Editing a minibinder against an ABC transporter

The binder covered a patch of loops and short helical stretches on an ABC transporter, where nonpolar side chains and exposed backbone lay among arginines and a few acidic residues.

Target sequence: MNYVAKQIKIGFSGVQVLHGVDFSVKPGEIHALLGHNGAGKSTLLKILAGVNMPDNGELMIGATPVRLASPRDALSHGIACVYQELRLIPGMSVWQNLFLGRERRKRNGFTDDVSMIAHTEKVLSDYHLDFSATDLVRDLSHPDKQMLEVVSNLDRDARFLFLDEPTTALEGAQADALLQAVQRIAREKQIGVVLVSHKLDEVLGVCDEATVMCGGRVIYNEGKKR

Starting 88-residue minibinder: MEYTQELLDKMIEVAKQDELVKEFFETGSIKDDEDSKYEPIFYPNGQITLRVSLPEGDPEEALYITFDEDFNIIEMASRTEEGVKEYR

Backbone model:
């Protein structure tokens, strides 16, 4: 079951931005999507994540065409994005953030905090995260916040995960640790991971495939015979 | 259900009168209109959080307003496509 984009075209106000882009990622693969700013990466990411609809082309999961009207629609198909600006609520705990929009409730209408805390501790343990379900998110390090958002999407059944510039704010060792953790998750859980980056050297050590964009076109695609 | 609805109505009334909430509704992607979804979250410790979202929108894209036991707003945060913003 691959996530495939075929001949994606999109323009804005009469200006063509993507000129027929092919892209794919498969379960367990770490795929680098590379290019300098202005190459069209952000535009392609928005289409793949359900933020924008393409003018032309197709999106497919396996053999099934999909039309993504929103990020929620994308997640219902197992597609999620962790953006450079994180979407965690700093004043809430780790477990509250994990369960936003899906809080477990008792018959009396109050939340089942014990159950949600226990589930969150299991998730953190399963993914080898060193912080606690009851920690405030504002007190987490930036890499820990990023990992929390990653595992939150996985706990919501994401199977394809796009990380938008995940290492830009990180020091070298922190960046390496994040990327290695993501690599282990992709392998162990068979998650298709796309690293959207402008830093070639940083991602080459962890990725299986690379796609380079320039001027709204794919100009290089390692490991593919097209 | 009736008791819960009365509490929800009170929380909505308090939220709509708050100056920061009003500013958010004027400038944000989530509006104060008849179609907005208001959901209470009642925690056993007495904390109450009101989630305001669009009915057709992403439920994870929402305004979160936290009240103390006396219905004073003590925390407010938005989670939208532009990111998270705190208003404390």
């Amino acid at each position: 079951m691959n996530y495939v984009a075929k001949q994606i075209k999109i323009g804005f106000s009469g200006v063509q931005v993507l000129h027929g882009v092919d892209f794919s990622v498969k379960p367990g693969e770490i795929h680098a999507l590379l290019g300098h700013n202005g190459a069209g990466k952000s535009t392609l990411l928005k289409i793949l994540a359900g933020v924008n609809m393409p003018d032309n082309g197709e999106l497919m999961i396996g053999a099934t065409p999909v039309r993504l009207a929103s990020p929620r629609d994308a997640l219902s198909h197992g597609i999620a994005c962790v953006y450079q600006e994180l979407r965690l609520i700093p004043g809430m705990s780790v477990w509250q953030n994990l369960f936003l929009g899906r809080e477990r409730r008792k018959r009396n209408g109050f939340t089942d905090d014990v159950s949600m805390i226990a589930h969150t501790e299991k998730v953190l343990s399963d993914y080898h995260l060193d912080f606690s379900a009851t920690d405030l998110v504002r007190d987490l390090s930036h890499p820990d916040k990023q990992m929390l958002e990653v595992v939150s999407n996985l706990d919501r059944d994401a199977r394809f995960l796009f990380l938008d510039e995940p290492t830009t704010a990180l020091e070298g060792a922190q960046a390496d640790a994040l990327l290695q953790a993501v690599q282990r998750i992709a392998r162990e859980k068979q998650i298709g991971v796309v690293l959207v980056s402008h830093k070639l050297d940083e991602v080459l050590g962890v990725c299986d495939e690379a796609t380079v964009m320039c001027g709204g076109r794919v100009i290089y695609n390692e490991g593919k015979k097209r | 259900m009736e008791y819960t609805q009365e509490l929800l109505d009170k929380m909505i009334e308090v939220a709509k009168q708050d100056e920061l909430v009003k500013e958010f509704f004027e400038t944000g992607s989530i509006k104060d209109d008849e179609d907005s979804k208001y959901e209470p979250i009642f925690y056993p410790n007495g904390q109450i959080t009101l989630r305001v979202s669009l009915p057709e929108g992403d439920p994870e894209e929402a305004l979160y307003i936290t009240f103390d036991e006396d219905f004073n707003i003590i925390e407010m945060a938005s989670r939208t496509e532009e990111g998270v913003k705190e208003y404390r």

All structures and binding effects described here were computed, and none was measured in an experiment. Each variant was made from the best design so far, called the template, and compared with it. Edited residues belong to the binder, and the partners they touched belong to the target.

The first variant combined P40Y, G57Y and P59Q. Pro40's backbone hydrogen-bonded to Arg105, Gly57 grazed Arg72, and Pro59 rested against it. The set was predicted to be harmless, with no gain. Tyr40 kept the bond, which needed no particular side chain, Tyr57 found no steady partner, and Gln59 only brushed Gly101.

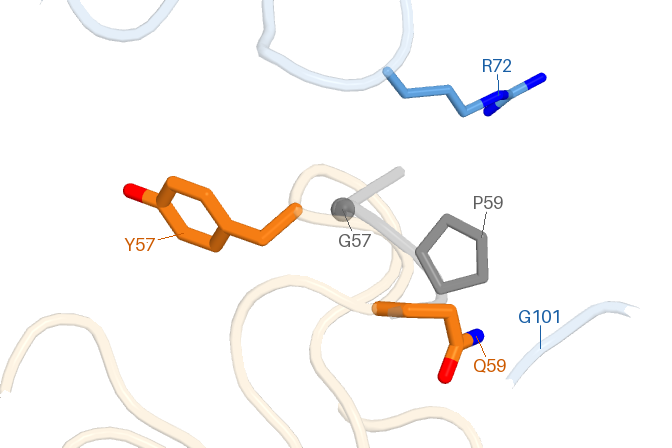
P59Q and G57Y, with old side chains in gray, new ones in orange, and target Arg72 and Gly101 in blue. Only one of the repeated predictions is pictured each time, with dashes for its possible hydrogen bonds; the text follows the consensus of the predictions, so the two can differ.

L54N changed a loop leucine with no steady target contact. It was predicted to be harmful. Asn54 also lacked a partner, but binder Tyr64 lost target Met92, suggesting an indirect effect.

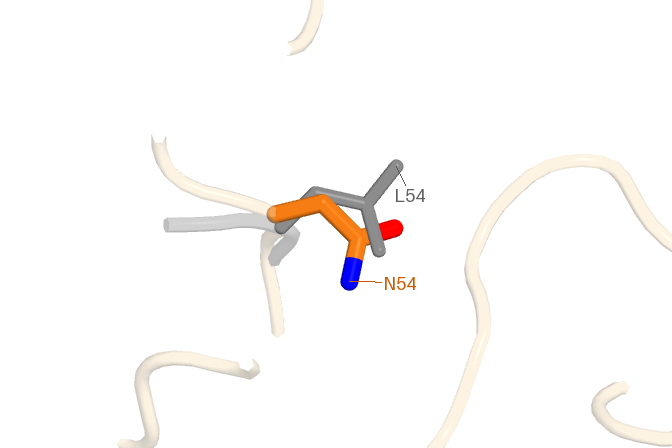
L54N, with no target residue close enough to draw.

Y43H, E56L and R79D came together. Tyr43 lay against Trp95, Gln96 and Thr111, Glu56 grazed Arg72, and Arg79 leaned on Arg87 and bonded to its backbone. The combination was predicted to be very harmful. The binder could no longer be placed reliably, and no single edit could be blamed.

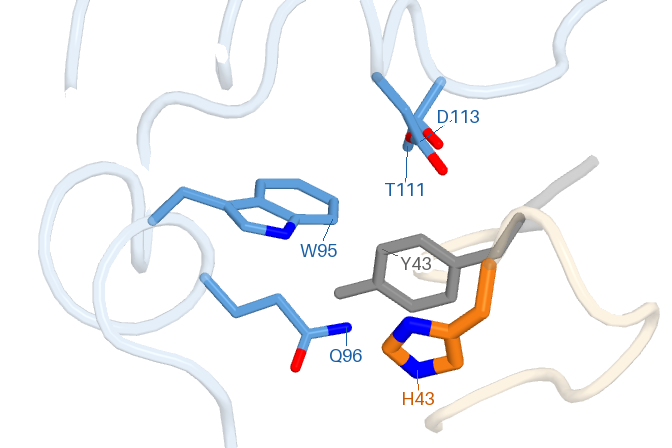
Y43H laid onto the earlier pose, with target Trp95, Gln96 and Thr111.

Y64S replaced a strand tyrosine that covered Ile89, Met92 and Leu100. The prediction was harmful. Ser64 held none of them, probably being too short and polar for this hydrophobic patch.

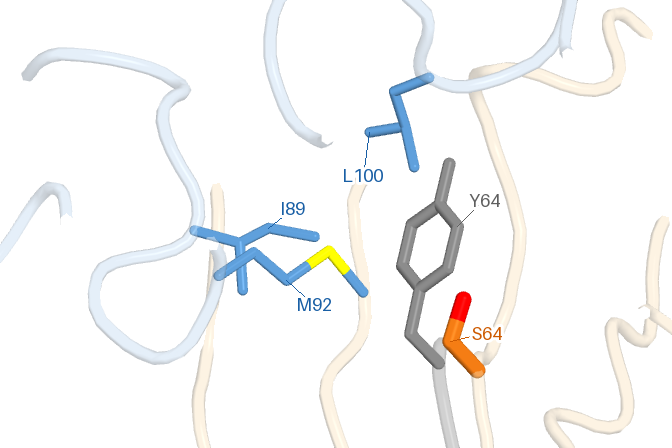
Y64S with target Ile89, Met92 and Leu100.

Next came F42Y, P59I and V84K. Phe42 touched Phe110 and paired backbones with Thr111, Pro59 met Arg72, and Val84 lay along Arg87, Leu88 and Ile89. These edits were predicted to be harmless. Tyr42 kept both contacts, Ile59 met Gly101, and Lys84 bonded to the backbones of Leu86 and Leu88. Gains and losses elsewhere may have cancelled.

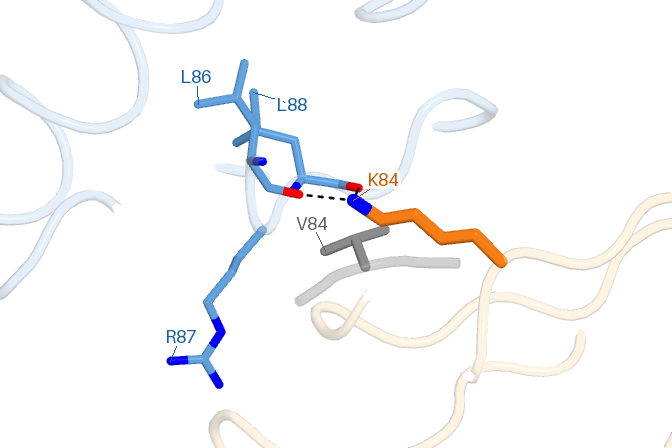
V84K in the new pose, with target Leu86, Arg87 and Leu88.

F42D, E60Q and E61K altered the same phenylalanine and two loop glutamates that skimmed Arg87. Together they were predicted to be very harmful. Asp42 kept a backbone bond to Thr111 but left Phe110, and the binder shifted. Trading a ring for a charge was a plausible cause, though not an isolated one.

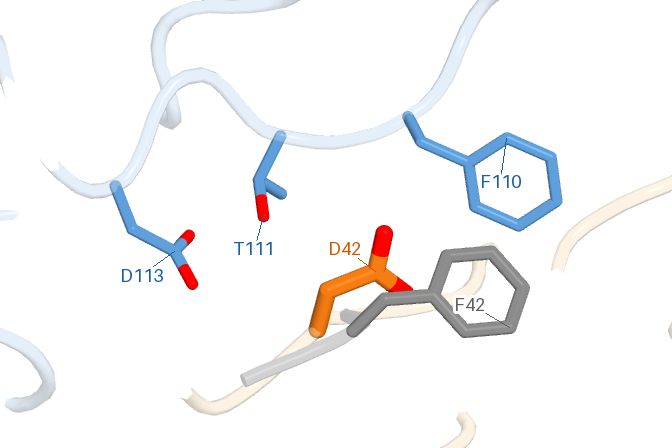
F42D in the new pose, with target Phe110, Thr111 and Asp113.

Q47T, at a strand residue that just reached Gln96, was predicted to be harmless. Thr47 had no steady partner, so the old contact probably mattered little.

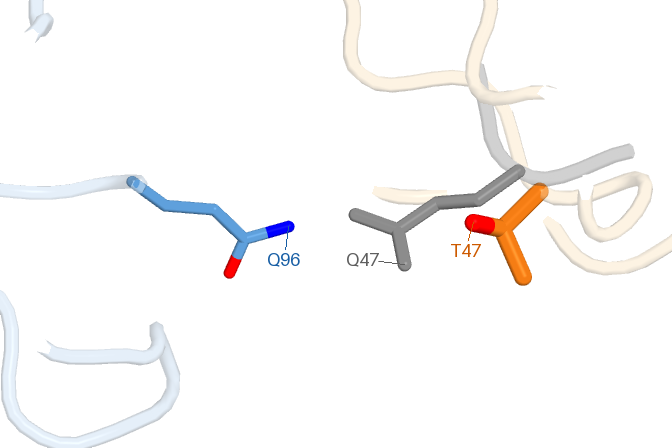
Q47T with target Gln96.

E75I replaced a strand glutamate that brushed Gly91. It was predicted to make no real difference. Ile75 brushed the same residue, apparently burying little surface.

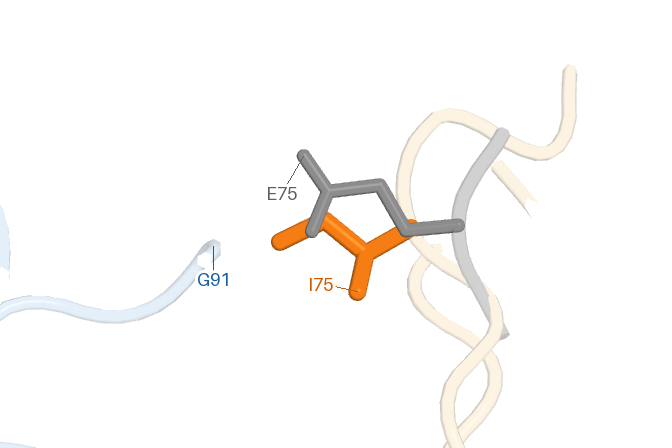
E75I with target Gly91.

G57Y alone changed the loop glycine that grazed Arg72. Predicted to be helpful, it entered the template. Tyr57 settled against Ser70 and Pro71 and paired backbones with Arg72, which also formed a salt bridge with binder Glu56. This probably anchored the loop, something the accompanying edits in the first variant may have prevented.

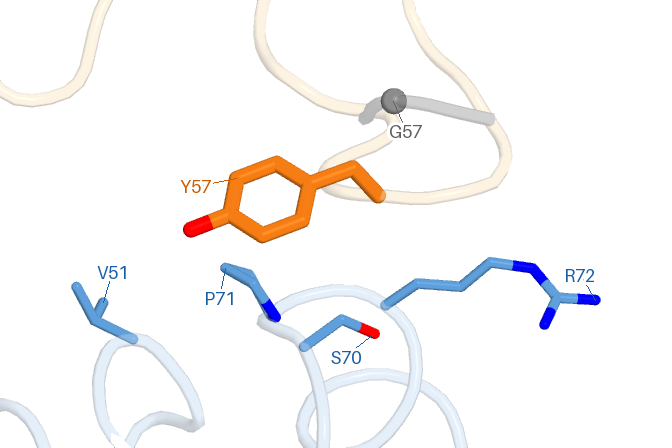
G57Y with target Ser70, Pro71 and Arg72.

P44Y replaced a first-strand proline resting on Asp113. It was predicted to be helpful and was kept. Tyr44 reached Trp95 and Ile117 as well as Asp113. The binder shifted, and its Phe42 exchanged Phe110 and Thr111 for Met92, Trp95 and Gln96. The two rings probably covered more nonpolar surface this way.

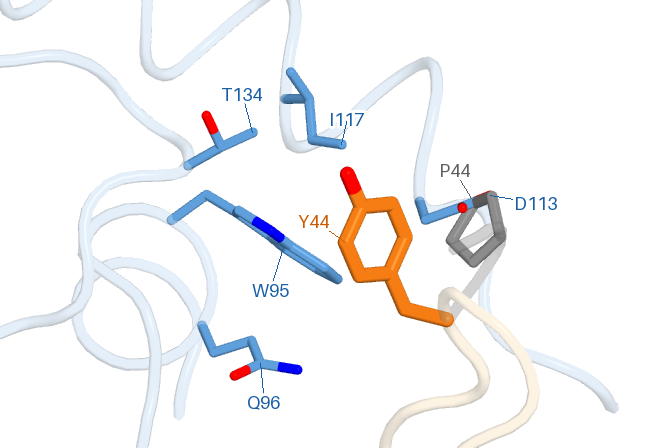
P44Y in the new pose, with target Trp95, Asp113 and Ile117.

G83T changed a loop glycine lightly touching Arg87. The edit was predicted to be very harmful. Thr83 made no steady contact, and binder Arg79 and Thr80 lost their hydrogen bonds with target Arg87. The turn may need a backbone shape that glycine adopts easily and branched threonine resists.

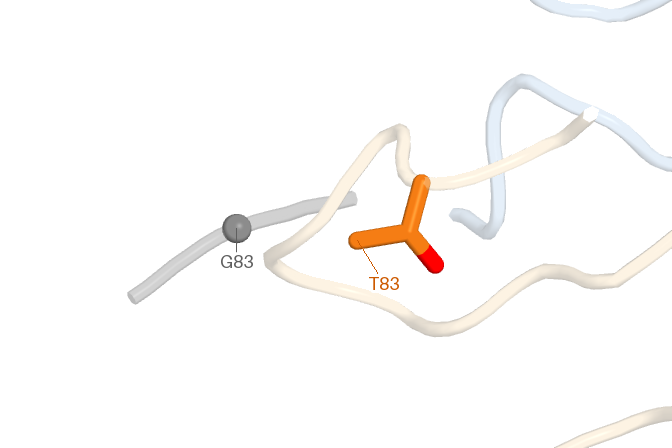
G83T in the new pose, with no target residue close enough to draw.

L54N, Y57G and E81Y were all loop edits. Neither Leu54 nor, by now, Tyr57 had a steady partner, and Glu81 grazed Arg87. The trio was predicted to be harmless. Tyr81 met Val51 and Tyr83, new contacts that brought no net gain.

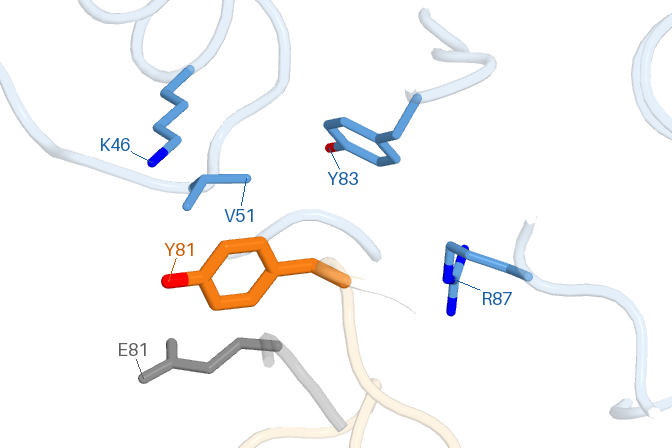
E81Y in the new pose, with target Val51, Tyr83 and Arg87.

P59Y, E75A and E81Y followed. In this template Pro59 lacked a steady contact, Glu75 formed a salt bridge with Arg138, and Glu81 skimmed Arg87. The predicted effect was neutral. Tyr59 lay on Leu100 and Gly101, and Tyr81 on Val51, but losing the salt bridge may have offset this.

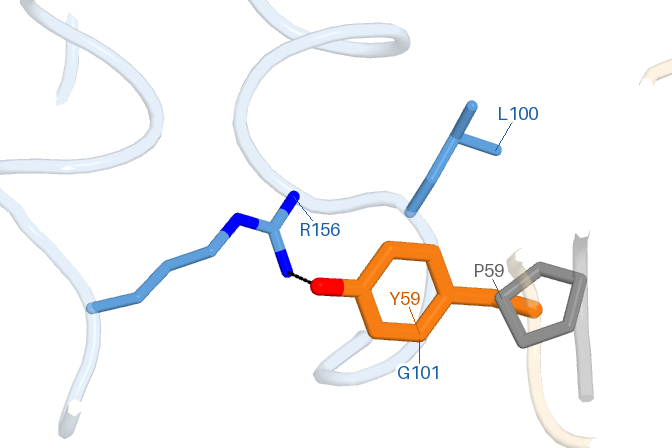
P59Y with target Leu100, Gly101 and Arg156.

L54N was then tried alone in this template, where Leu54 still had no steady partner. This time it was predicted to be harmless. Asn54 stayed off the target, and the contacts did not clearly explain why the outcome differed.

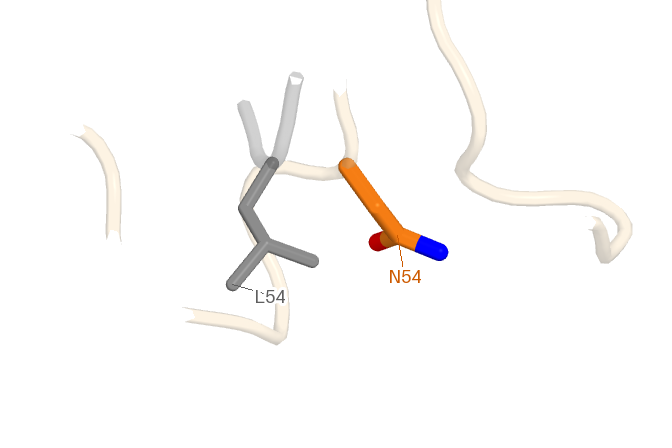
L54N, with no target residue within drawing range.

Another variant joined L54N, Y57G and P59Y, at loop positions that all lacked steady contacts. It was predicted to be helpful, and all three edits were carried forward. Tyr59 lay against Leu100, Gly101 and Arg156 and hydrogen-bonded to that arginine, while Gly57 grazed Arg72 and Asn54 remained free. A ring with a hydroxyl plausibly suited this mixed surface, although its contribution was not isolated.

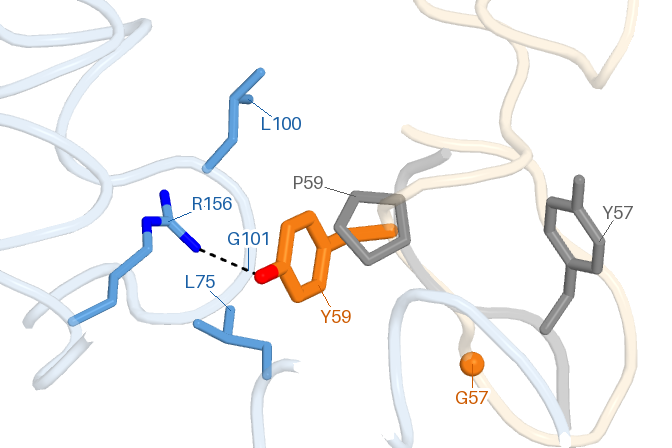
P59Y and Y57G with target Leu100, Gly101 and Arg156.

E75R reversed the charge of a residue now just reaching Gly91 and Arg138. It was predicted to be harmless. Arg75 touched Gly91 and bonded to its backbone, perhaps merely replacing a bond to water.

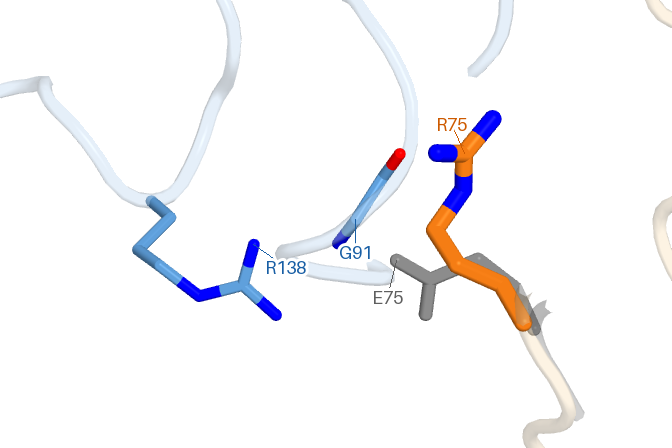
E75R with target Gly91 and Arg138.

F42M, Y59L and Y64G changed three aromatic residues. Phe42 sat among Met92, Trp95, Gln96, Leu100, Glu103 and Met116, Tyr59 met Leu100, Gly101 and Arg156, and Tyr64 covered Ile89, Met92 and Leu100. The set was predicted to be severely harmful. No dependable binding arrangement emerged, probably because so much packing disappeared at once.

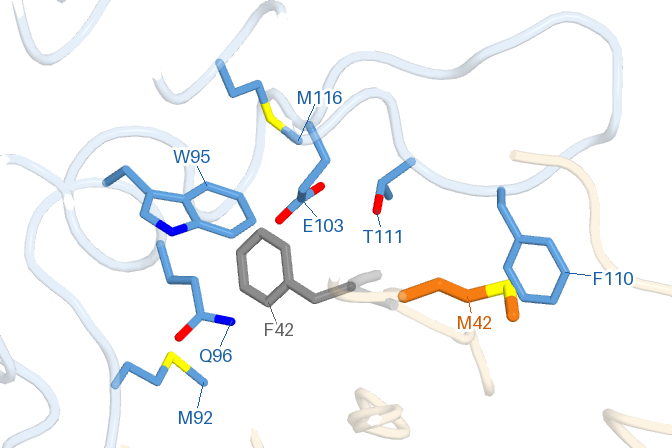
F42M laid onto the earlier pose, with target Met92, Trp95, Gln96 and Met116.

P40R, E56V and R79N were made together. Pro40's backbone bonded to Arg105, Glu56 grazed Arg72, and Arg79 held Arg87 through packing and a hydrogen bond. The result was predicted to be harmful. Arg40 kept its bond, Val56 had no partner, and Asn79 only brushed Arg87 and Ile89. Asparagine's shorter reach may have contributed, as may packing lost around target Phe110.

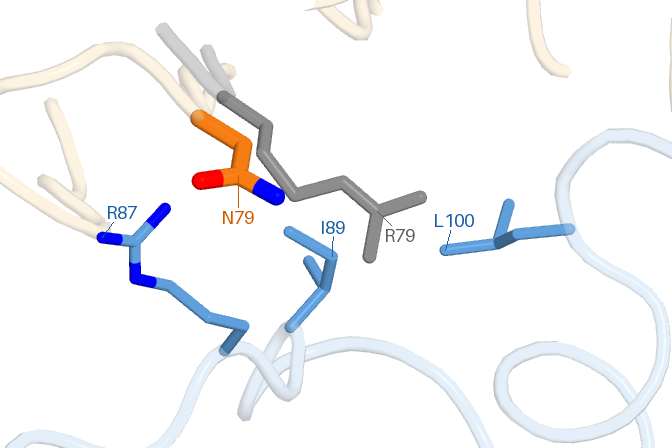
R79N with target Arg87, Ile89 and Leu100.

The best design carried P44Y, L54N and P59Y, with position 57 back to glycine, and was predicted to be a large improvement on the start.

Final sequence: MEYTQELLDKMIEVAKQDELVKEFFETGSIKDDEDSKYEPIFYYNGQITLRVSNPEGDYEEALYITFDEDFNIIEMASRTEEGVKEYR

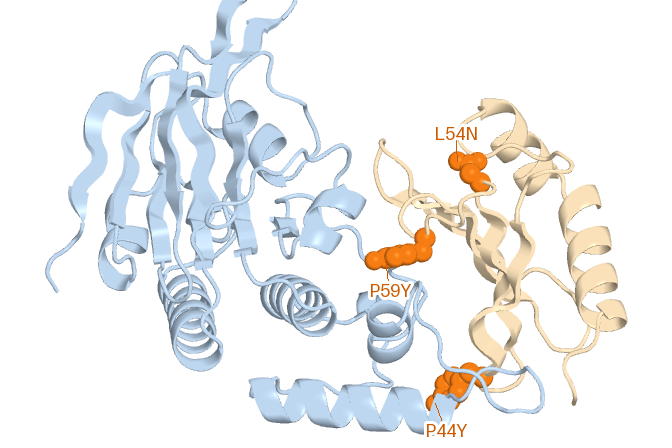
The final complex, with the target pale blue, the binder pale orange, and side chains that differ from the start as orange spheres.

The predictions favored aromatic side chains over the target's nonpolar patch: binder Phe42 against Met92, Trp95 and Leu100, binder Tyr44 against Trp95 and Ile117, and binder Tyr64 across Ile89, Met92 and Leu100. Single edits supported Tyr44 and Tyr64, whereas the case for Phe42, and for binder Tyr59 beside target Arg156, rested on combinations.

Around this core, they favored binder Arg79 reaching the backbone of target Arg87 despite their like charges, with glycine at binder position 83 apparently supporting that contact. The best design also retained salt bridges from binder Arg51 and Glu86 to target Glu103 and Arg138, respectively. Binder positions 47 and 75 tolerated change without predicted benefit. The changes to avoid were small or charged replacements for the central rings, threonine at position 83 and, less certainly, a short side chain at position 79.